A tryptophan at the edge of a β-strand, with a second tryptophan from another strand close by, gave this site its aromatic character. The target was a CARDB domain-containing protein from Katanobacteria, possibly a single domain of it, and the binder was a nanobody. All structures and binding effects here are model predictions, not experimental findings.

Target sequence: MGQVLPTQFQGENASIPWVLSFTWATTVSSPTSVTAYKNGSDVSSTVLSGSNSVSGTNLTLKNLGSTTGGELYIIDIVVAVDGVTDEWWLPVQVLKETTGKTT

Starting nanobody: QVQLVESGGGSVQAGGSLRLSCAASGRSLSDFVNAWFRQAPGKERENVAVIYRGSGRTYYAESVKGRFTISRDNAKNTVYLQMNSLKPEDTAVYYCAAHGPTIKSPYGVEPDDYWGQGTQVTVSS

Structure prediction before any mutation:
């Protein structure tokens, strides 16, 4: 069971390349898997686009986009850090765009 | 959030042993990768030992392998560093750390790292 990370927020019209920075690490491998779930269903092909990449100890995830406002997505990241494979769950609460909100 | 408090440092003769403790409050240390770092005078801080989440797989710097042991007691929310066969070269301030990944995005940076204040270890010849 993966460690649940603090919940993040994005708008329903955003496409966000979330980044995990492993500040203690020497090496970060390409992830074994990055999967997006909604209500326990794998929705990766719908909401994840682009590529995962590693630069130094930063793992940039595929963009999370094409999401539905009001929904919670869990990004399940399986990755080796300093040669140790671990699992992280990144919850992303997607916010509805409201026409009643004036800037 | 998380507060980390180190204890167990002190002075010891070469060949001796010390056990460092790092007690956490706020969140469970099992949610983090836990580490010990040290910084000797005039040197950069270096990673000494790591205990990873889950199975508790460990990593040690080459300079301490076979002499130091990191462990975690989840019931006491405490991580330990058992230091045996101490050498004068081990003299440093030792820091406990709890690491979660920092989350970055166009919205900003959300760190999830915590550090203790440090405890001095002095090994005399």
């Amino acid at each position: 069971m993966g460690q649940v990370l603090p919940t993040q927020f994005q708008g329903e019209n955003a496409s966000i390349p979330w980044v995990l920075s492993f500040t203690w690490a020497t090496t970060v491998s390409s992830p074994t898997s990055v999967t997006a779930y909604k209500n326990g269903s794998d929705v990766s092909s719908t909401v994840l686009s682009g590529s995962n990449s590693v630069s130094g100890t930063n793992l940039t995830l595929k963009n999370l986009g094409s999401t539905t406002g009001g929904e919670l997505y869990i990004i399940d990241i399986v990755v080796a850090v300093d040669g140790v494979t671990d699992e992280w769950w990144l919850p992303v609460q997607v916010l509805k765009e409201t026409t009643g909100k004036t800037t | 959030q998380v507060q980390l408090v180190e204890s167990g440092g002190g002075s010891v003769q070469a060949g001796g042993s010390l056990r460092l403790s790092c007690a956490a409050s706020g969140r469970s240390l099992s949610d983090f990768v836990n580490a010990w770092f040290r910084q000797a005078p005039g040197k950069e801080r270096e990673n000494v030992a790591v205990i990873y989440r889950g199975s508790g797989r460990t990593y040690y710097a080459e300079s301490v392998k076979g002499r130091f042991t990191i462990s975690r007691d989840n019931a006491k929310n405490t991580v330990y560093l058992q230091m045996n066969s101490l050498k004068p070269e081990d003299t440093a301030v030792y820091y406990c750390a709890a690491h979660g990944p920092t989350i970055k995005s166009p919205y900003g940076v959300e760190p999830d790292d915590y550090w203790g204040q440090g405890t001095q270890v002095t090994v005399s010849s």

Residues are numbered sequentially along each chain, not by an antibody scheme. Those labelled "target" belong to the target and all others to the nanobody. At the start, CDR3 ran along the target's V19–S21 strand and reached target W24 and W88, while CDR2 lay near target V84 and D86. Each step was built on the current lead, the best design up to then.

## Step 1: T102D, K104Y

In CDR3, T102 and K104 paired backbone to backbone with target S21 and V19, respectively, and K104 also lay against both. The variant was predicted to reduce affinity. Both backbone bonds survived, as expected of strand pairing, but P101 left target W24 and R57 left target V84, which may explain the cost.

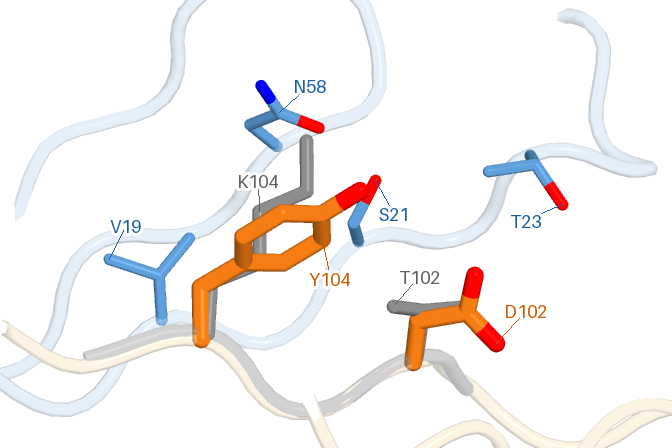
K104Y and T102D near target V19, S21 and T23, with old side chains gray, new ones orange and target residues blue. These views use one predicted model apiece and draw its polar contacts as dashes; a bond that most other predictions lack is treated as absent in the text.

## Step 2: R57Y, P106G

R57 in CDR2 rested on target V84, and P106 in CDR3 on target I16 and P17. Predicted binding was weaker than the current lead's. Y57 still reached target V84, but G106 held no lasting contact. Glycine may have removed both a nonpolar surface and the stiffness of proline.

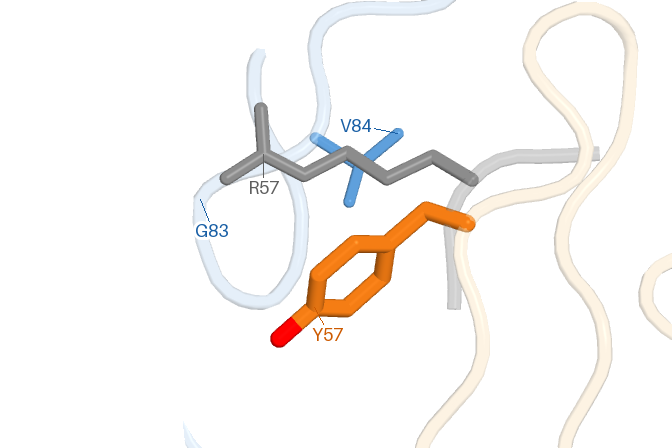
R57Y beside target G83 and V84.

## Step 3: Y52M, S105N

Y52 in CDR2 hydrogen-bonded to target D82 and leaned on target V84, while S105 in CDR3 touched target W18. The pair was likely a large setback. No reliable pose emerged, so contacts could not show which swap mattered.

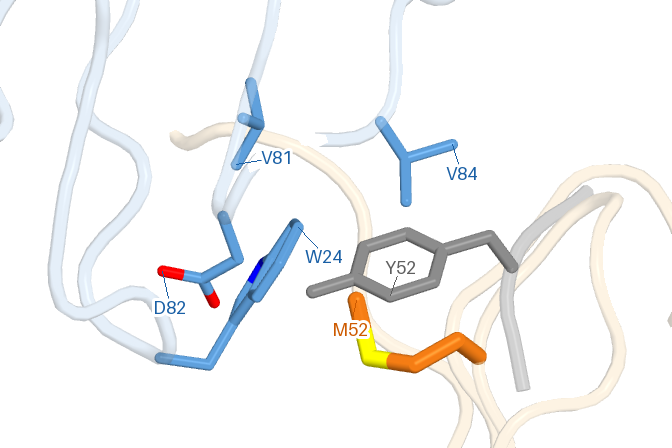
Y52M among target W24, V81, D82 and V84.

## Step 4: K104S, D113G

K104 covered target V19 and S21, and D113 in CDR3 hydrogen-bonded to target T23. When these swaps were modelled, the complex was strongly destabilized. S104 kept only its backbone bond, G113 made no stable contact, and Y107 left target W18. Serine was probably too short to cover the strand.

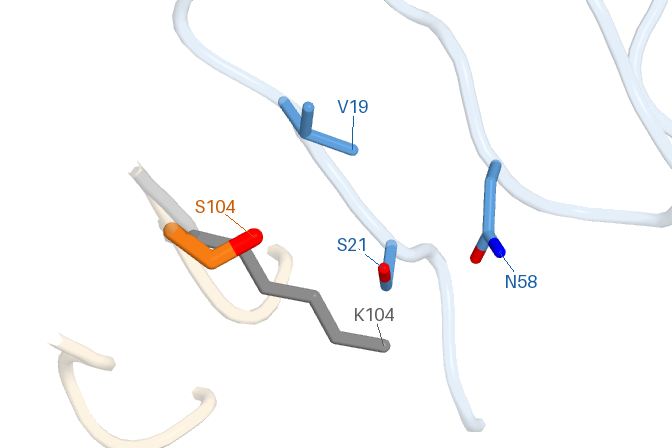
K104S beside target V19, S21 and N58.

## Step 5: S55A, H99L, E110Y

S55 in CDR2 had no lasting contact. In CDR3, H99 lay on target W24 and E110 hydrogen-bonded to target Q8. Together the swaps were a predicted improvement for binding, and this became the current lead.

L99 stayed on target W24 and added a backbone hydrogen bond to target Q3, while Y52 gained a bond to target W24. A55 remained off the interface, Y110 only grazed target Q8, and D113 lost its bond to target T23. Leucine plausibly suited the tryptophan's nonpolar face, though no swap was isolated.

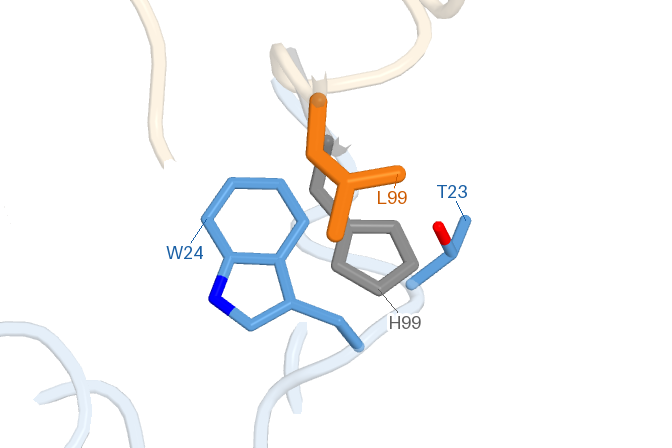
H99L beside target T23 and W24.

## Step 6: R57G, T102H

R57 rested on target V84, and T102 offered only its backbone bond to target S21. The variant was predicted to enhance affinity and was carried forward. H102 kept that bond and also lay against target T23, Y110 reached target P6, and G57 scarcely touched target V84. The imidazole ring may have added useful surface along the strand.

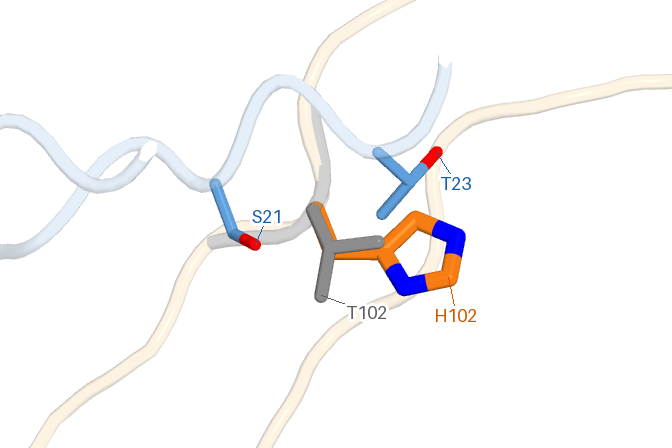
T102H beside target S21 and T23.

## Step 7: D31G, Y52H

D31 in CDR1 grazed target Q3. Y52 now hydrogen-bonded to target W24 and D82 and lay against target V81 and V84. Predicted binding was far weaker than the current lead's. G31 still grazed target Q3. H52 kept target V84 and bonded to target D86 instead, and P101 left target W24. Histidine probably lacked tyrosine's reach.

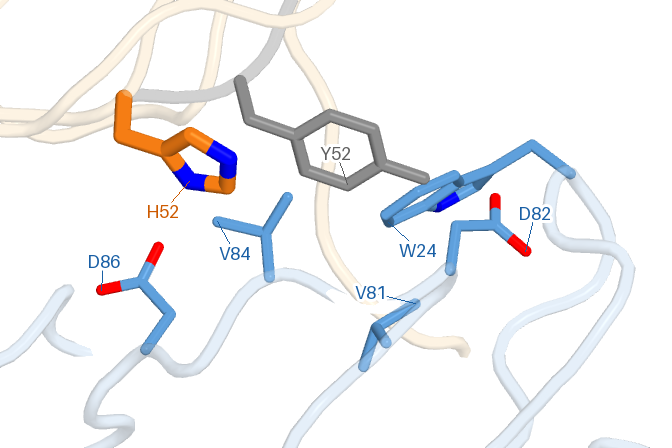
Y52H among target W24, V81, D82, V84 and D86.

## Step 8: D31N, Y59G

D31 brushed target Q3, and Y59 in CDR2 brushed target T26. The pair was likely a setback. N31 behaved like aspartate and G59 made no stable contact, while V50 left target W24 and L99 lost its bond to target Q3. Y59 may have supported its neighbours more than it touched the target.

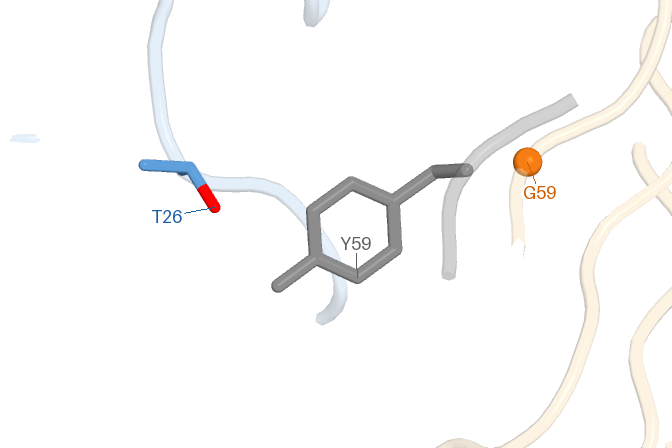
Y59G near target T26.

## Step 9: V50T, G100D

V50 in CDR2 lay on target W24, and G100 in CDR3 sat just within reach of target Q3, W24 and W88. In the model, the swaps strongly destabilized the complex. T50 hardly touched target W24, D100 met target L5, and L99 lost its bond to target Q3. A carboxylate beside leucine was probably a poor match.

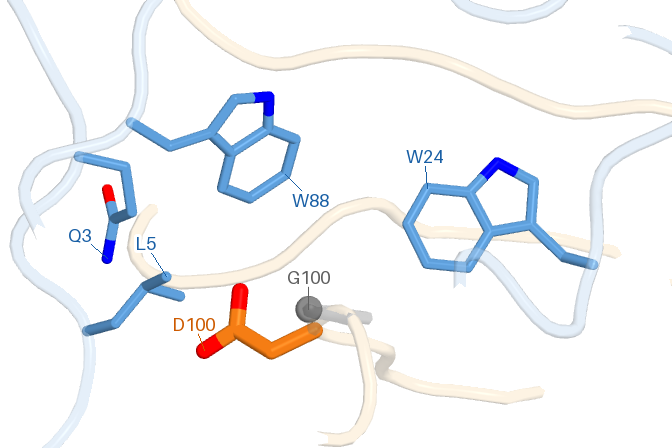
G100D among target Q3, L5, W24 and W88.

## Step 10: R53L, L99M

R53 in CDR2 formed a salt bridge with target D86 and contacted target M1, G2 and Q3. L99 lay on target W24 and bonded to target Q3. The swaps were a predicted setback for binding. L53 touched target Q3 and W88, with only a backbone bond to target D86. M99 kept target W24 but lost the bond to target Q3. Either loss of polar contacts could have contributed.

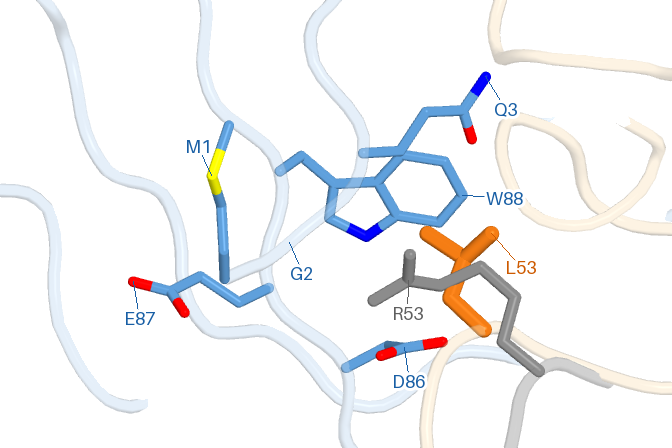
R53L near target M1, G2, Q3, D86 and W88.

## Step 11: V33M, Y52I, K104R

V33 in CDR1 touched target W24 and W88, Y52 bridged target W24 and D82, and K104 covered target V19 and S21. The variant was predicted to reduce affinity. R104 reproduced lysine's contacts, but I52 only skimmed target V84 and D86, and M33 shifted to target Q3, D86 and W88. V50 and P101 also left target W24, so poorer coverage of that ring was a likely cause.

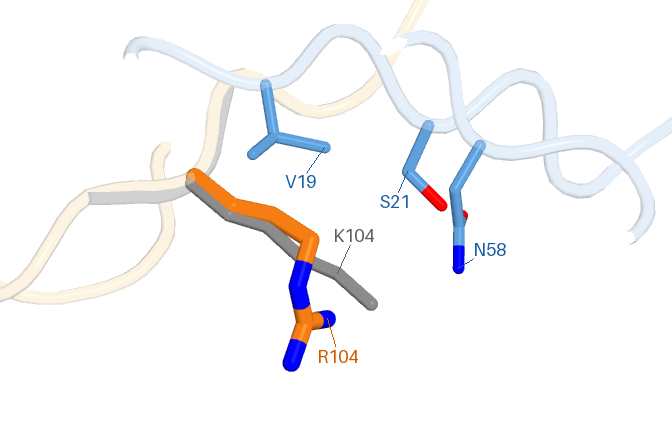
K104R beside target V19, S21 and N58.

## Step 12: P101M, Y110L

P101 in CDR3 nestled among target L5, L20, F22, W24 and W88, and Y110 lay on target P6 and Q8. Computed binding was far weaker than the current lead's. The model found no dependable pose. Flexible methionine may have fitted the pocket poorly, though the loss of Y110 could also have mattered.

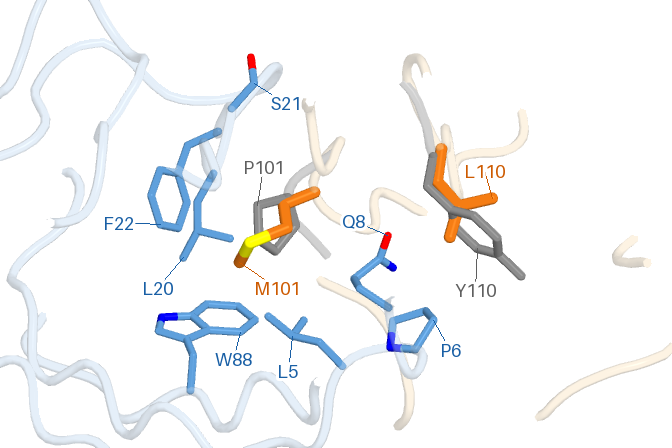
P101M and Y110L near target L5, P6, Q8, L20, F22 and W88.

## Step 13: Y52T, G100R

Y52 spanned target W24, V81, D82 and V84, while G100 made only glancing contacts. The pair was likely a setback. T52 kept target V84 alone. R100 touched target L5 and bonded to the backbone of target V4, but R53 and L99 lost bonds to the target's N-terminus. The new contacts apparently did not repay those losses.

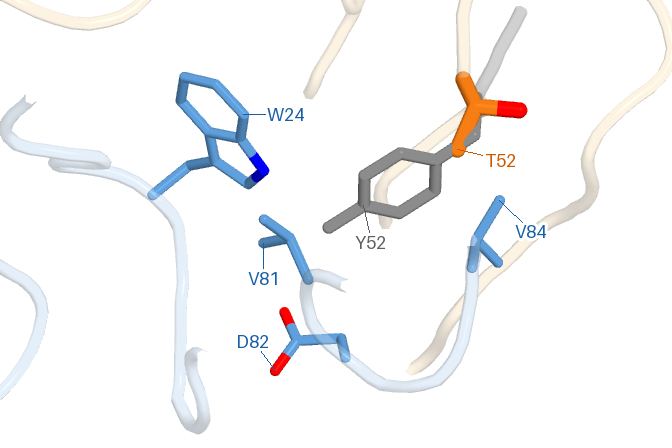
Y52T among target W24, V81, D82 and V84.

## Step 14: L99A, G100T

L99 lay on target W24 and bonded to target Q3, with G100 skimming both and target W88. Once the swaps were modelled, the complex was strongly destabilized. A99 still touched target W24 but lost the bond, and T100 met target W88. Alanine offered less surface, and branched threonine may have resisted a backbone shape that glycine allowed.

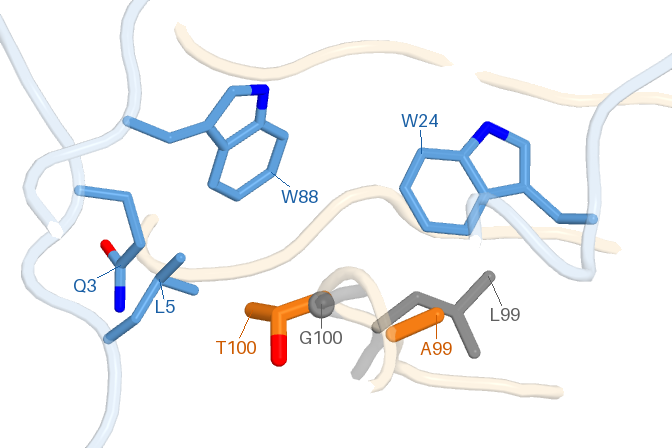
G100T and L99A among target Q3, L5, W24 and W88.

## Step 15: Y52F, H102T

Y52 hydrogen-bonded to target W24 and D82, and H102 lay on target T23 while pairing with target S21. The swaps were a large predicted setback for binding. F52 touched target W24 and V84 but, lacking a hydroxyl, made neither bond. T102 kept the pairing and lost target T23, and V50 and P101 left target W24. Both the hydroxyl and the imidazole may have been useful.

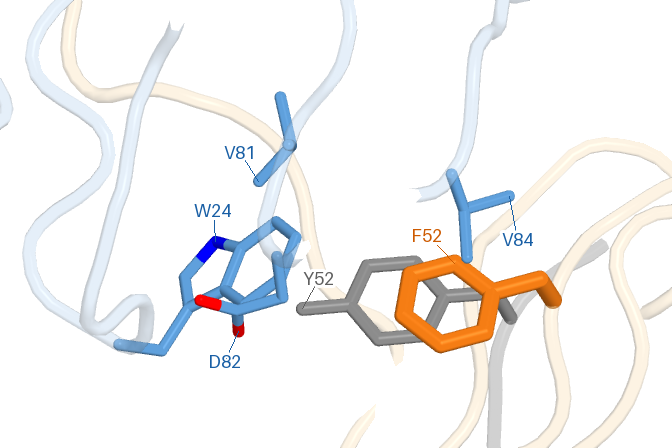
Y52F among target W24, V81, D82 and V84.

## Step 16: F32L, S105Y

F32 in CDR1 grazed target Q3, and S105 sat against target W18. The variant was predicted to reduce affinity sharply. L32 still grazed target Q3. Y105 lay on target I16, P17 and V19 instead, while I103 left target P6 and Y107 left target Q10. The bulky ring probably displaced the tip of CDR3.

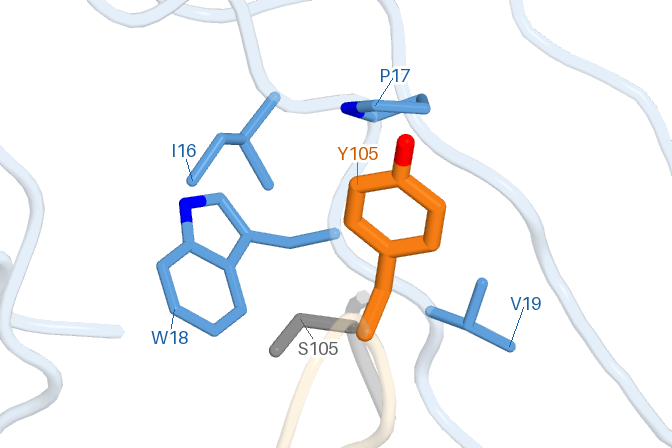
S105Y among target I16, P17, W18 and V19.

## Step 17: D31N, F32S, P101K

D31 and F32 brushed target Q3, and P101 filled the pocket beside target W24 and W88. Predicted binding was far weaker than the current lead's. No trustworthy pose was obtained. Burying lysine's charge would be costly, although the CDR1 swaps may have shared the blame.

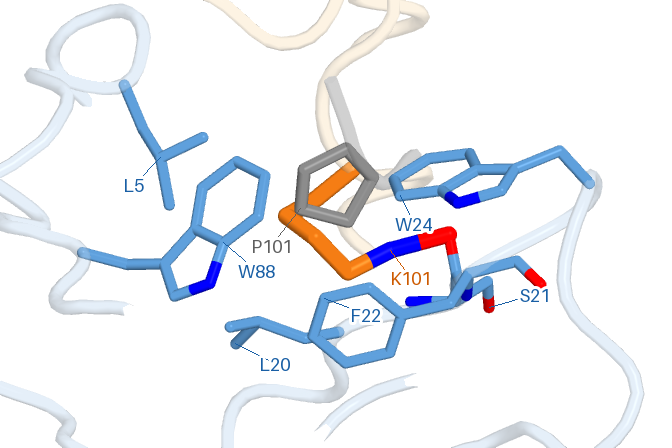
P101K among target L5, L20, F22, W24 and W88.

## Step 18: P101V, P106G, D112N

In CDR3, P101 occupied its pocket, P106 touched target I16, and D112 touched target P6. The combination was likely a large setback. V101 reached the same pocket residues, but G106 and N112 made no lasting contact and Y107 left target W18. Removing two prolines may have loosened the loop.

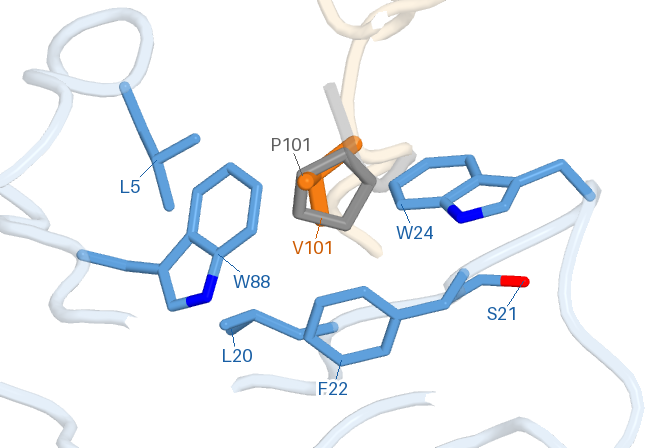
P101V among target L5, L20, F22, W24 and W88.

## Step 19: R53S, G57R

R53 held its salt bridge to target D86 and its contacts with target M1, G2 and Q3, while G57 scarcely reached target V84. In the model, the swaps stabilized the complex, and both were kept.

S53 touched only target Q3, and the restored R57 rested on target V84 again. In CDR1, R27 and D31 gained hydrogen bonds to the backbone of target V4, while V50 lost its contact with target W24 and Y52 its bond to it. A small residue at 53 may have let the target's N-terminus settle against CDR1, which the larger leucine of step 10 perhaps could not.

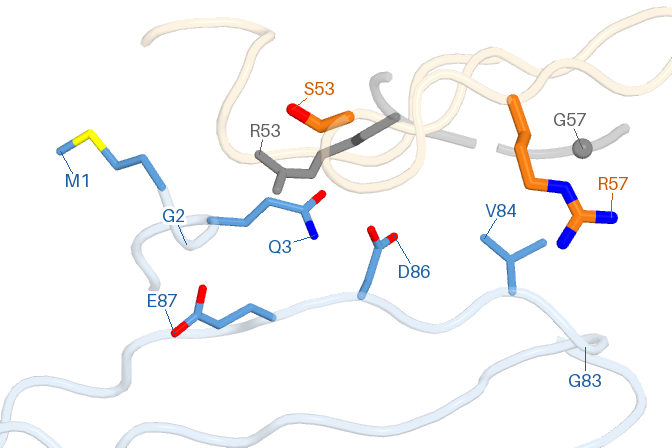
R53S and G57R near target M1, G2, Q3, V84 and D86.

## The overall best design

The design from step 19 was the best overall, with a confidently modelled interface and far stronger predicted binding than the start. It carried R53S, S55A, H99L, T102H and E110Y.

Final nanobody: QVQLVESGGGSVQAGGSLRLSCAASGRSLSDFVNAWFRQAPGKERENVAVIYSGAGRTYYAESVKGRFTISRDNAKNTVYLQMNSLKPEDTAVYYCAALGPHIKSPYGVYPDDYWGQGTQVTVSS

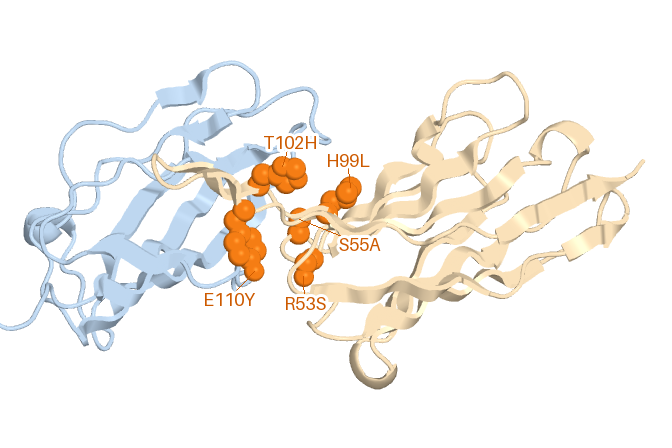
The whole final complex, with the target pale blue, the nanobody pale orange and side chains that differ from the start as orange spheres.

## What the target wanted

Every step combined swaps, so these preferences are inferences. The predictions favored an interface carried by CDR3, with P101 in the nonpolar pocket of target L5, L20, F22, W24 and W88, a flexible G100 before it, and L99 and V33 against target W24. Positions 102 and 104 paired with the target strand through their backbones, with histidine reaching target T23 and lysine covering target V19 and S21. Nonpolar I103, small S105, rigid P106 and aromatic Y107 gathered around target I16 and W18, and Y110 lay on target P6 and Q8.

In CDR2, the predictions favored Y52 on target V84: every variant replacing it fared worse, although its hydrogen bonds were absent from the final model. They also favored small, polar S53 together with R57, leaving R27 and D31 to bond to the backbone of target V4. The salt bridge to target D86 was dispensable.

The predictions argued against any side chain at 100, replacing either CDR3 proline, bulk at 105, shortening 99 or 104, and swaps that uncovered target W24 by pulling P101 away from it.